# Side-chain swaps in an antibody Fv against a helix-turn-helix protein

The target was a helix-turn-helix domain-containing protein from Actinomycetes.

Target sequence: MPADDHRVITRLEALLDERGMTLAALADATGVTVVNLSVLKNNRAKAIRFSTLTAICDALACEPGDVLVLG

Starting Fv, with heavy (HC) and light (LC) chains each numbered sequentially: VH: QVQLQQPGAELVRPGASVKLSCKASGYNFTDYAMNWFKQRPDQGLEWIGRILPLKGKAHYNQKFKDKAILTVDRSSSTAYMQLSSLTSEDSAVYYCTRLLYDRDKGQWFAYWGQGTSVTVSS VL: DVVMTQTPLSLPVSLGDQASISCRSSQTILNKKELRLFHWYLQKPGQSPKLLIYKASERASGVPDRFSGSGSGTDFTLKISRVEAEDLGVYFCSQLFIITSTFGGGTKLEIK

Predicted complex (target, then binder):
């Protein structure tokens, strides 16, 4: 069995709720597809590019540590 | 193109309630929050609140939580704001507005209704 | 909540004058991300507000270079180098995404 488990969890859903934003709004604000953002929001991503993380943080006015936490 | 249509004027009596409408077109109504502002003459814009149309979840400025109720009708792409217990302090122009989100420029209120002038007169 | 205080409330000018409008935030805007959400709007008579300056200092599309914005921390300034008749109206500063969407009280630019 591959040992690629991780404990990184996104707080993206909570941040969107706090900011009054939808995934569609975040897609517009970042240039990332709604599909890719949904994968991230539902904690199904295995990786995130730093450029994607930067765009999300800029759009939500937050820091990387607000988006990603250890479960 | 995005358009927000509001009625031009409402004349109401003190103590009554009024329900203001904002009909959206040119975009998928459930994809973006609808915001509401109050503007009295020679005064600034006060944020009343916003509503997320998909589930009808609203967030309010604490100042307005006992004054305004935000709702939506998804089938007609229309947002509503009900104002209750009207007084002369509620005489104002009320705008619905939607943010534009841009990767490079950020976010700003780009799409505005024409505003509804509410006059509370005895 | 954040309060945005604008001065002056009314600014009478002659055409061709320089004009300066100030906006003070009750809370410090601490980093570049929050500046991305500080904007100036112009509301001309009978119209809704329109974006003028975004990110505190960047001109929106179609805005002439006689408009400039500056500032950081708690203090922001909008300047018009040579006022023209089309510049008359009410100028608002705004801040998004701290807790609520907040506008300043407005500055009315008018001919004296």
């Amino acid at each position: 069995m591959p040992a690629d488990d991780h404990r990184v969890i996104t707080r993206l859903e909570a941040l969107l709720d706090e900011r009054g934003m939808t995934l569609a709004a975040l897609a517009d604000a970042t240039g990332v597809t709604v599909v890719n953002l949904s994968v991230l929001k539902n904690n199904r991503a295995k990786a995130i590019r730093f450029s994607t993380l930067t765009a999300i943080c800029d759009a939500l006015a937050c820091e990387p540590g607000d988006v990603l936490v250890l479960g | 193109q995005v358009q927000l249509q509001q009625p031009g004027a409402e004349l109401v009596r003190p103590g009554a309630s009024v329900k203001l409408s904002c009909k959206a077109s040119g975009y998928n109504f459930t994809d973006y929050a609808m915001n509401w502002f109050k503007q009295r003459p020679d005064q600034g814009l006060e944020w009343i609140g916003r509503i997320l149309p998909l589930k009808g979840k609203a967030h309010y400025n604490q100042k307005f939580k006992d004054k305004a109720i935000l709702t939506v009708d998804r089938s007609s792409s229309t947002a509503y704001m009900q104002l209750s217990s009207l007084t002369s302090e509620d005489s104002a122009v009320y705008y619905c507005t939607r943010l534009l989100y841009d990767r490079d420029k950020g976010q700003w209120f780009a799409y505005w209704g024409q505003g509804t002038s509410v006059t509370v007169s005895s | 909540d954040v309060v945005m205080t604008q001065t002056p409330l009314s600014l009478p000018v002659s055409l061709g004058d320089q004009a300066s409008i100030s906006c003070r935030s009750s809370q410090t805007i601490l980093n570049k991300k929050e500046l991305r959400l500080f904007h100036w709007y112009l509301q001309k008579p009978g119209q809704s507000p329109k974006l003028l300056i975004y990110k505190a200092s960047e001109r929106a599309s179609g805005v002439p270079d006689r408009f400039s914005g500056s500032g950081s921390g708690t203090d922001f300034t909008l300047k018009i180098s040579r006022v023209e008749a089309e510049d008359l109206g009410v100028y608002f500063c705004s801040q998004l995404f701290i807790i609520t969407s907040t506008f300043g009280g407005g500055t009315k630019l008018e001919i004296k």

None of these binders was made or tested; all structures and binding effects are predictions.

## Variant 1

Predicted binding after HC Y32K + HC Q107W + LC R36N was far worse than that of the starting design, the initial running best. HC Y32 had lain against target A25 and D28, hydrogen-bonding to the latter. HC Q107 had bonded to the backbone of target A59, and LC R36 had rested on target D58. The variant could not be placed reliably, so its contacts were unknown.

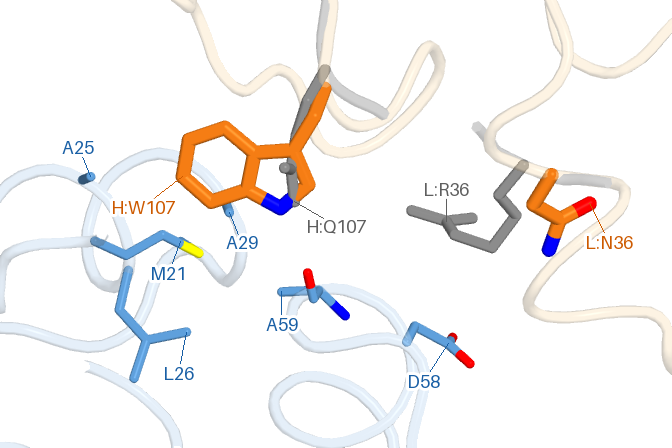
HC Q107W and LC R36N laid onto the earlier pose near target D58 and A59, with old side chains gray, new ones orange and target residues blue. Only one of the repeated predictions is pictured each time, with dashes for its possible hydrogen bonds; the discussion ignores those that don't recur across predictions.

## Variant 2

HC Q107L + LC K33R + LC R36H was predicted to be far weaker than the running best. LC K33 had contacted target C57, A61 and C62 and formed a salt bridge with E63. Leucine could not supply the side-chain hydrogen bond of HC Q107, and histidine would carry less positive charge beside target D58, but without a dependable complex the cause remained unresolved.

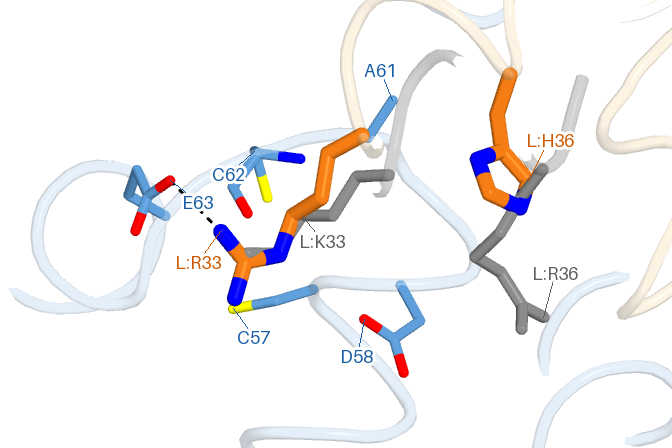
LC K33R and LC R36H with target C57, D58, A61, C62 and E63.

## Variant 3

With HC Y32W, the binder was predicted to hold the target far less firmly, and no convincing binding mode emerged. Tryptophan kept an aromatic ring but added bulk and lacked the hydroxyl suited to target D28. Either difference may have spoiled the fit against this helix.

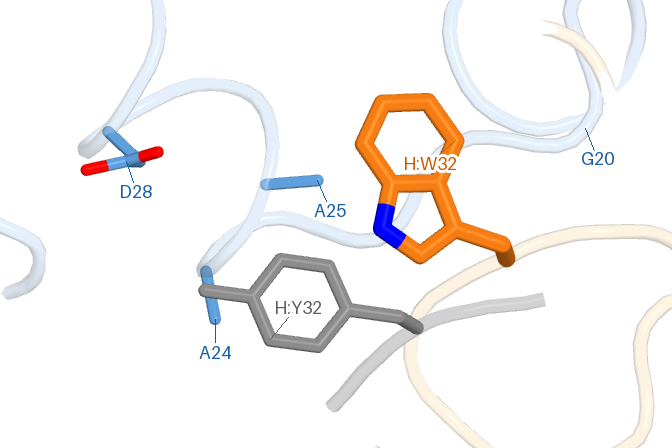
HC Y32W with target G20, A24, A25 and D28.

## Variant 4

Relative to the running best, HC Y101F gave a better predicted binder and was carried forward. This CDR-H3 tyrosine had rested on target M21, A25, D28 and A29. The pose shifted, and phenylalanine lay against target R19 and M21, whose largely nonpolar side-chain stems may have suited a ring without a hydroxyl.

In the new pose, HC Y32 lost its hydrogen bond to target D28. HC D31 left target A24 and engaged T22 more closely, including a bond between the two backbones.

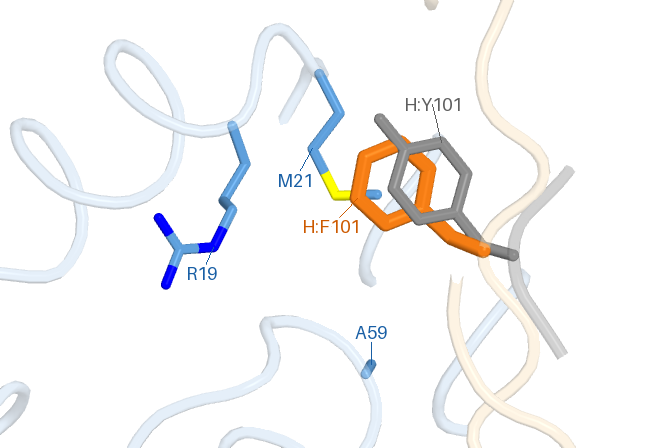
HC Y101F with target R19, M21 and A59, the old binder laid onto the new pose.

## Variant 5

For HC K57A + HC L99F + HC R103N, the computed call was far worse. HC K57 had formed a salt bridge with target D17, and HC L99 had grazed target R19. HC R103 had bonded to the backbone of target T30 while lying across A55, D58 and A59. Removing two positive charges near acidic residues may have hurt, but the new complex was too uncertain to interpret.

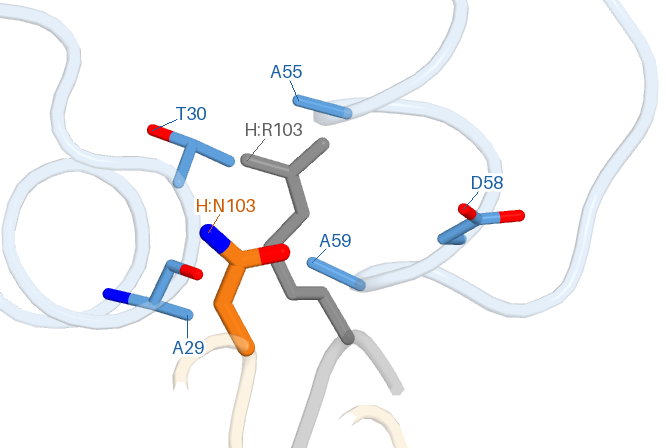
HC R103N with target T30, A55, D58 and A59.

## Variant 6

Modelled binding after HC A33E + HC F101T + HC R103S was far worse than that of the running best, with no trustworthy placement. HC A33 had sat against target G20, their backbones hydrogen-bonded, which probably left little room for glutamate. The other swaps removed the ring beside target R19 and M21 and the long side chain reaching D58. Any of these could have contributed.

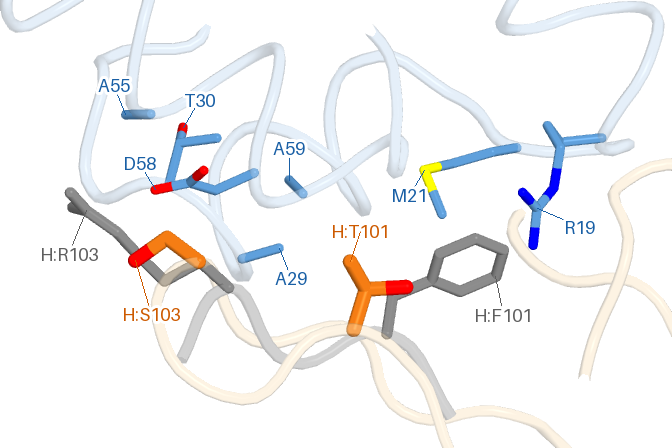
HC R103S and HC F101T with target R19, M21, T30 and D58.

## Variant 7

HC L100R + HC Q107P + LC I98V was predicted to be stronger than the running best, and all three swaps were carried forward with HC Y101F. HC Q107 had hydrogen-bonded to the backbone of target D58 and A59, whereas proline made a nonpolar contact with A61. Neither HC 100 nor LC 98 touched the target consistently, before or after.

Elsewhere, HC R103 gained a salt bridge with target D58 and LC K33 gained packing against target D66, while HC R50, L52 and K57 lost some packing. Proline may have favorably constrained CDR-H3, but its effect was not isolated.

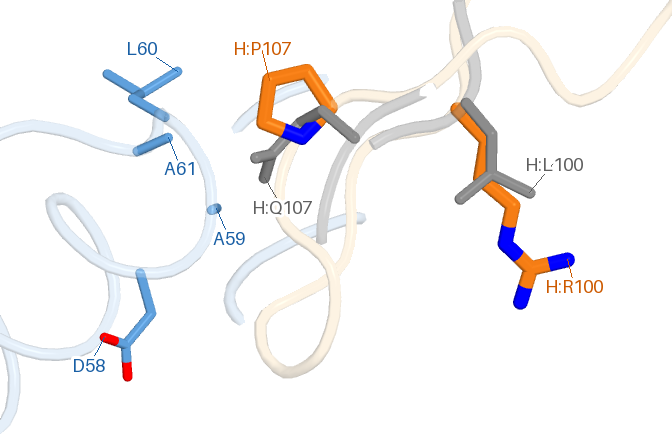
HC Q107P and HC L100R with target D58, A59, L60 and A61.

## Variant 8

With HC Y32M + HC F101Y + HC R103L, the modelled binder held the target far less firmly. HC 32 moved from target A25 to M21. The restored tyrosine kept target R19 and M21, adding contact with L60 and a bond to the R19 backbone. Leucine retained target A55 but lost D58 and its salt bridge, a plausible cost that could not be separated from the other swaps.

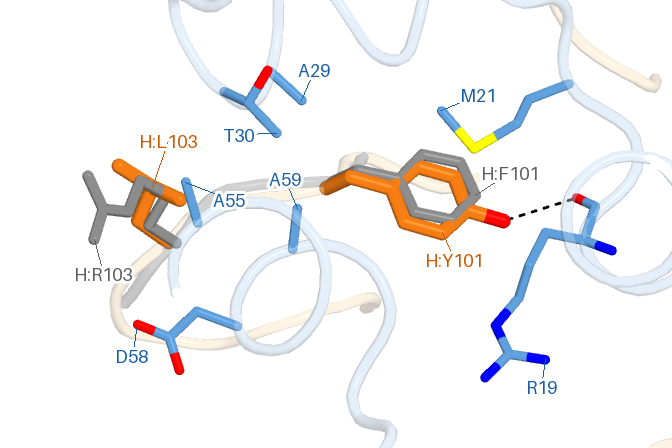
HC R103L and HC F101Y with target R19, M21, A55 and D58.

## Variant 9

Relative to the running best, LC K33E + LC R36N + LC F97H gave a poorer predicted binder. At LC 33, a salt bridge with target D66 became a close approach of like charges. LC R36 had paired with target E63 and bonded to the C62 backbone, whereas asparagine only brushed A61. Histidine lost the packing of LC F97 against target E18 and R19. The result was consistent with this acidic patch preferring a positive CDR-L1, although the lost packing may also have mattered.

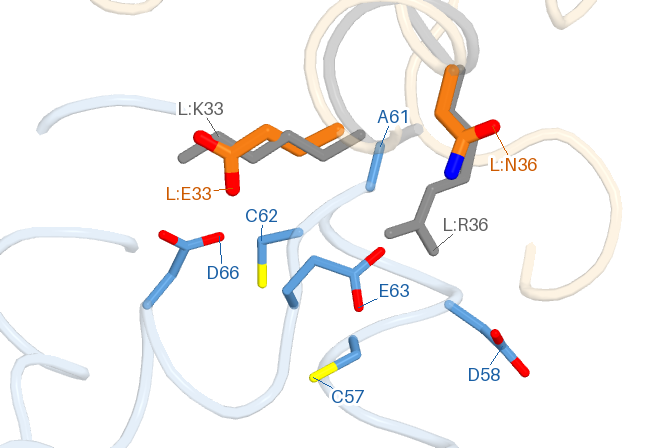
LC K33E and LC R36N with target A61, C62, E63 and D66.

## Variant 10

For HC R103H alone, the predicted call was far worse. Arginine had lain against target A55 and D58 and formed a salt bridge with the latter, while histidine only skimmed A29 and D58. Shorter and mostly neutral, it apparently lacked the reach and charge to engage this helix.

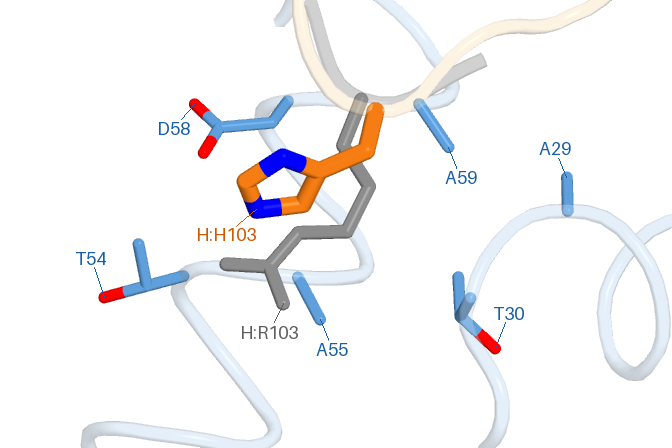
HC R103H with target A29, A55 and D58.

## Variant 11

Computed binding after HC Y32M + HC L99I + LC F97R was far worse than that of the running best. Methionine replaced the tyrosine's packing against target A25 with glancing contacts, and isoleucine lost a marginal touch on target R19. Arginine did not maintain the contacts of LC F97 with target E18 and R19. LC K33 also lost its salt bridge with target D66, suggesting that the loosening spread beyond the swapped sites.

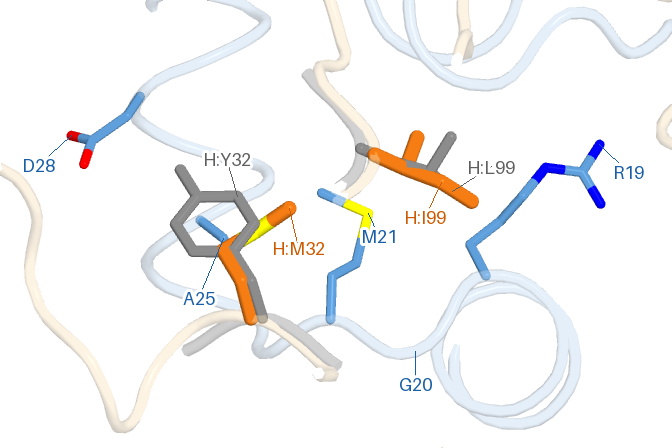
HC Y32M and HC L99I with target R19, G20, M21 and A25.

## Variant 12

HC R50K + HC L99F + HC P107L was predicted to be weaker than the running best. HC R50 had bonded to the backbones of target D17 and E18, but lysine reached only E18. HC 99 remained at the fringe of target R19, and leucine at HC 107 met target A61 more loosely than proline had. LC V98 gained contact with target E18, while LC K33 lost packing against target D66. No single swap could be blamed.

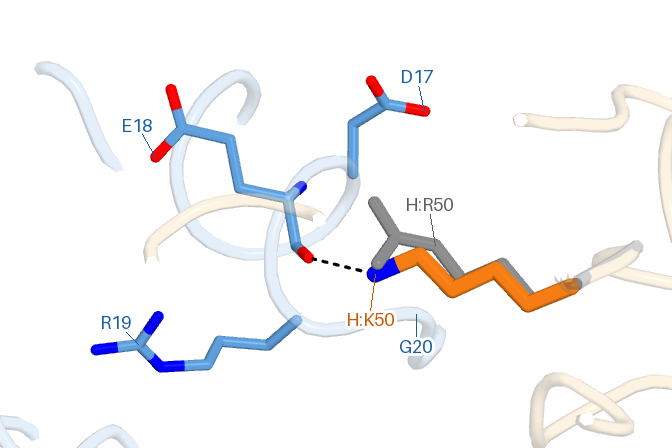
HC R50K with target D17, E18, R19 and G20.

## Variant 13

With HC Y32R + HC A33Y + HC L52F, the binder was expected to hold the target far less firmly. Arginine gained a salt bridge with target D28, tyrosine spread over G20, M21 and T22, and phenylalanine reached T22. However, the backbone-to-backbone bonds from HC A33 to target G20 and from HC D31 to target T22 disappeared. The added bulk may have displaced CDR-H1 from a pairing worth more than the new contacts.

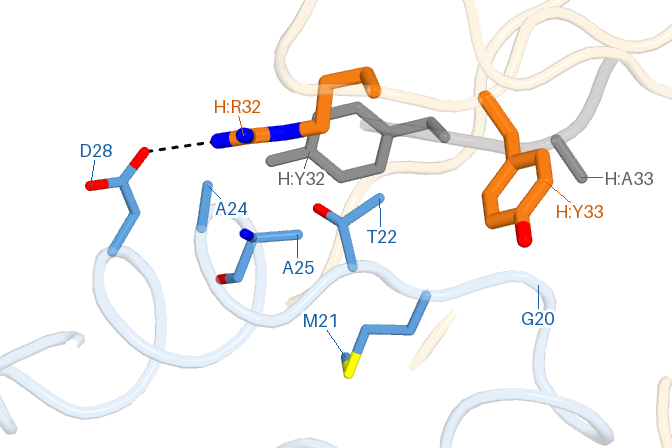
HC Y32R and HC A33Y with target G20, M21, T22, A25 and D28.

## Variant 14

LC K33R gave a predicted binder about equivalent to the running best and was not kept. Arginine lost the lysine's contact with target E63 but preserved contact with C62 and the salt bridge to D66. Positive charge seemed to matter more here than exact shape.

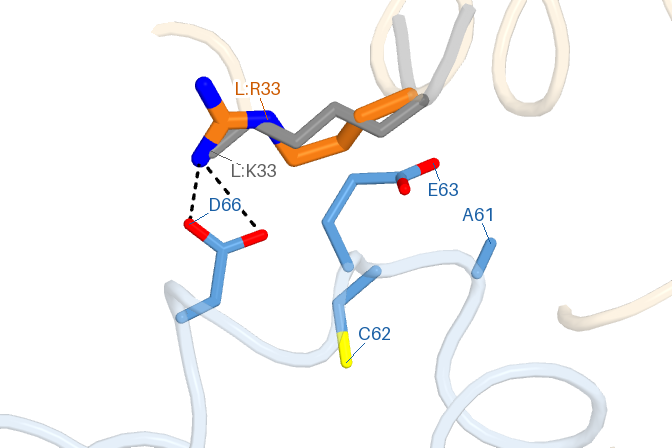
LC K33R with target A61, C62, E63 and D66.

## Variant 15

For HC R50S, the computed call was no appreciable difference, and arginine was retained. Serine made no lasting target contact, so the bonds to the backbones of target D17 and E18 apparently added little net benefit. This suggested that the loss in variant 12 owed more to HC L99F or HC P107L.

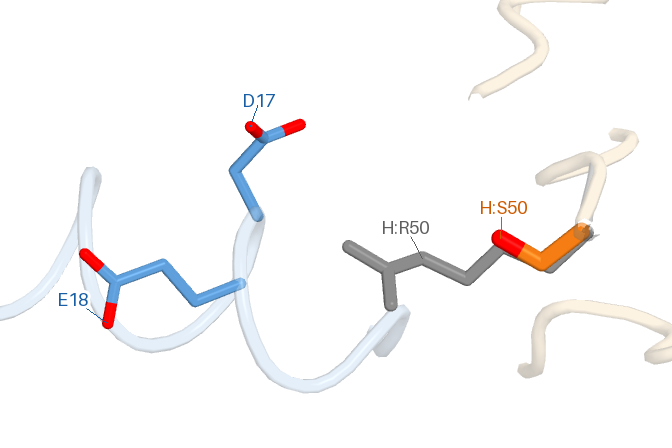
HC R50S with target D17 and E18.

## Variant 16

Predicted binding after HC K57H was on par with that of the running best, which stayed unchanged. Histidine gave up the salt bridge with target D17, while HC R103 gained contact with target T30 and LC K33 lost target C62. The ion pair may have done little more than repay the cost of drawing its charges out of water.

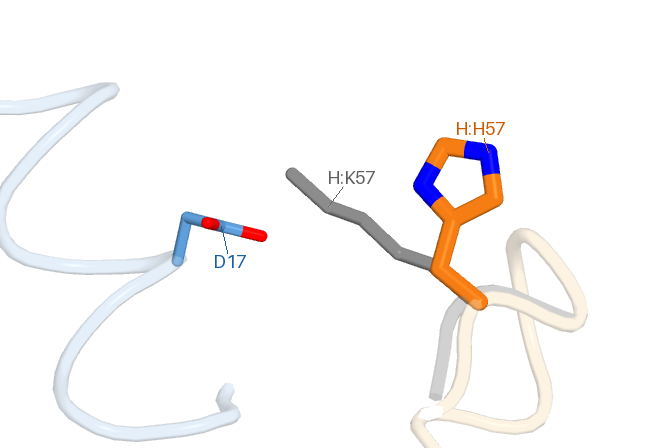
HC K57H with target D17.

## Variant 17

HC F101Y was predicted to be weaker than the running best, so phenylalanine stayed. Tyrosine kept target R19 and M21 and added contact with L60 and a hydrogen bond to the R19 backbone, so the contacts alone did not explain the loss. A penalty for partly burying the hydroxyl would fit both this result and variant 4.

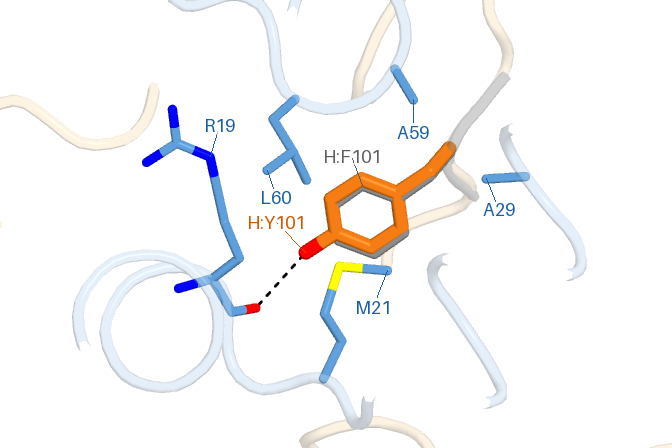
HC F101Y with target R19, M21 and L60.

## The best design and what the target favored

The best design carried HC L100R + HC Y101F + HC Q107P + LC I98V. It was predicted to bind far better than the starting design, with a confidently modelled interface.

Final sequence: VH: QVQLQQPGAELVRPGASVKLSCKASGYNFTDYAMNWFKQRPDQGLEWIGRILPLKGKAHYNQKFKDKAILTVDRSSSTAYMQLSSLTSEDSAVYYCTRLRFDRDKGPWFAYWGQGTSVTVSS VL: DVVMTQTPLSLPVSLGDQASISCRSSQTILNKKELRLFHWYLQKPGQSPKLLIYKASERASGVPDRFSGSGSGTDFTLKISRVEAEDLGVYFCSQLFVITSTFGGGTKLEIK

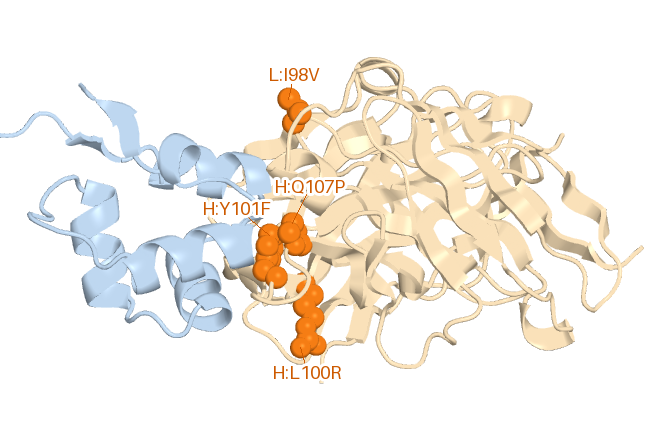
The whole final complex, with the target pale blue, the binder pale orange and side chains that differ from the start as orange spheres.

The predictions most clearly favored two CDR-H3 side chains: phenylalanine over tyrosine at HC 101, against target R19 and M21, and a long, positive arginine at HC 103, reaching target D58. In CDR-H1 they favored tyrosine at HC 32 beside target A25. Combined swaps gave more tentative support to a small residue at HC 33, allowing backbone pairing with target G20 and T22, and to proline at HC 107 against target A61. They likewise pointed to phenylalanine at LC 97 against target E18 and R19, and to positive residues at LC 33 and LC 36 facing target D66 and E63.

Lysine and arginine served about equally at LC 33, and the polar contacts of HC R50 and HC K57 appeared individually dispensable. The predictions disfavored designs that shortened and neutralized HC 103, crowded CDR-H1 or turned a negative charge toward target D66. Extra hydrogen bonds or salt bridges did not by themselves ensure better predicted binding.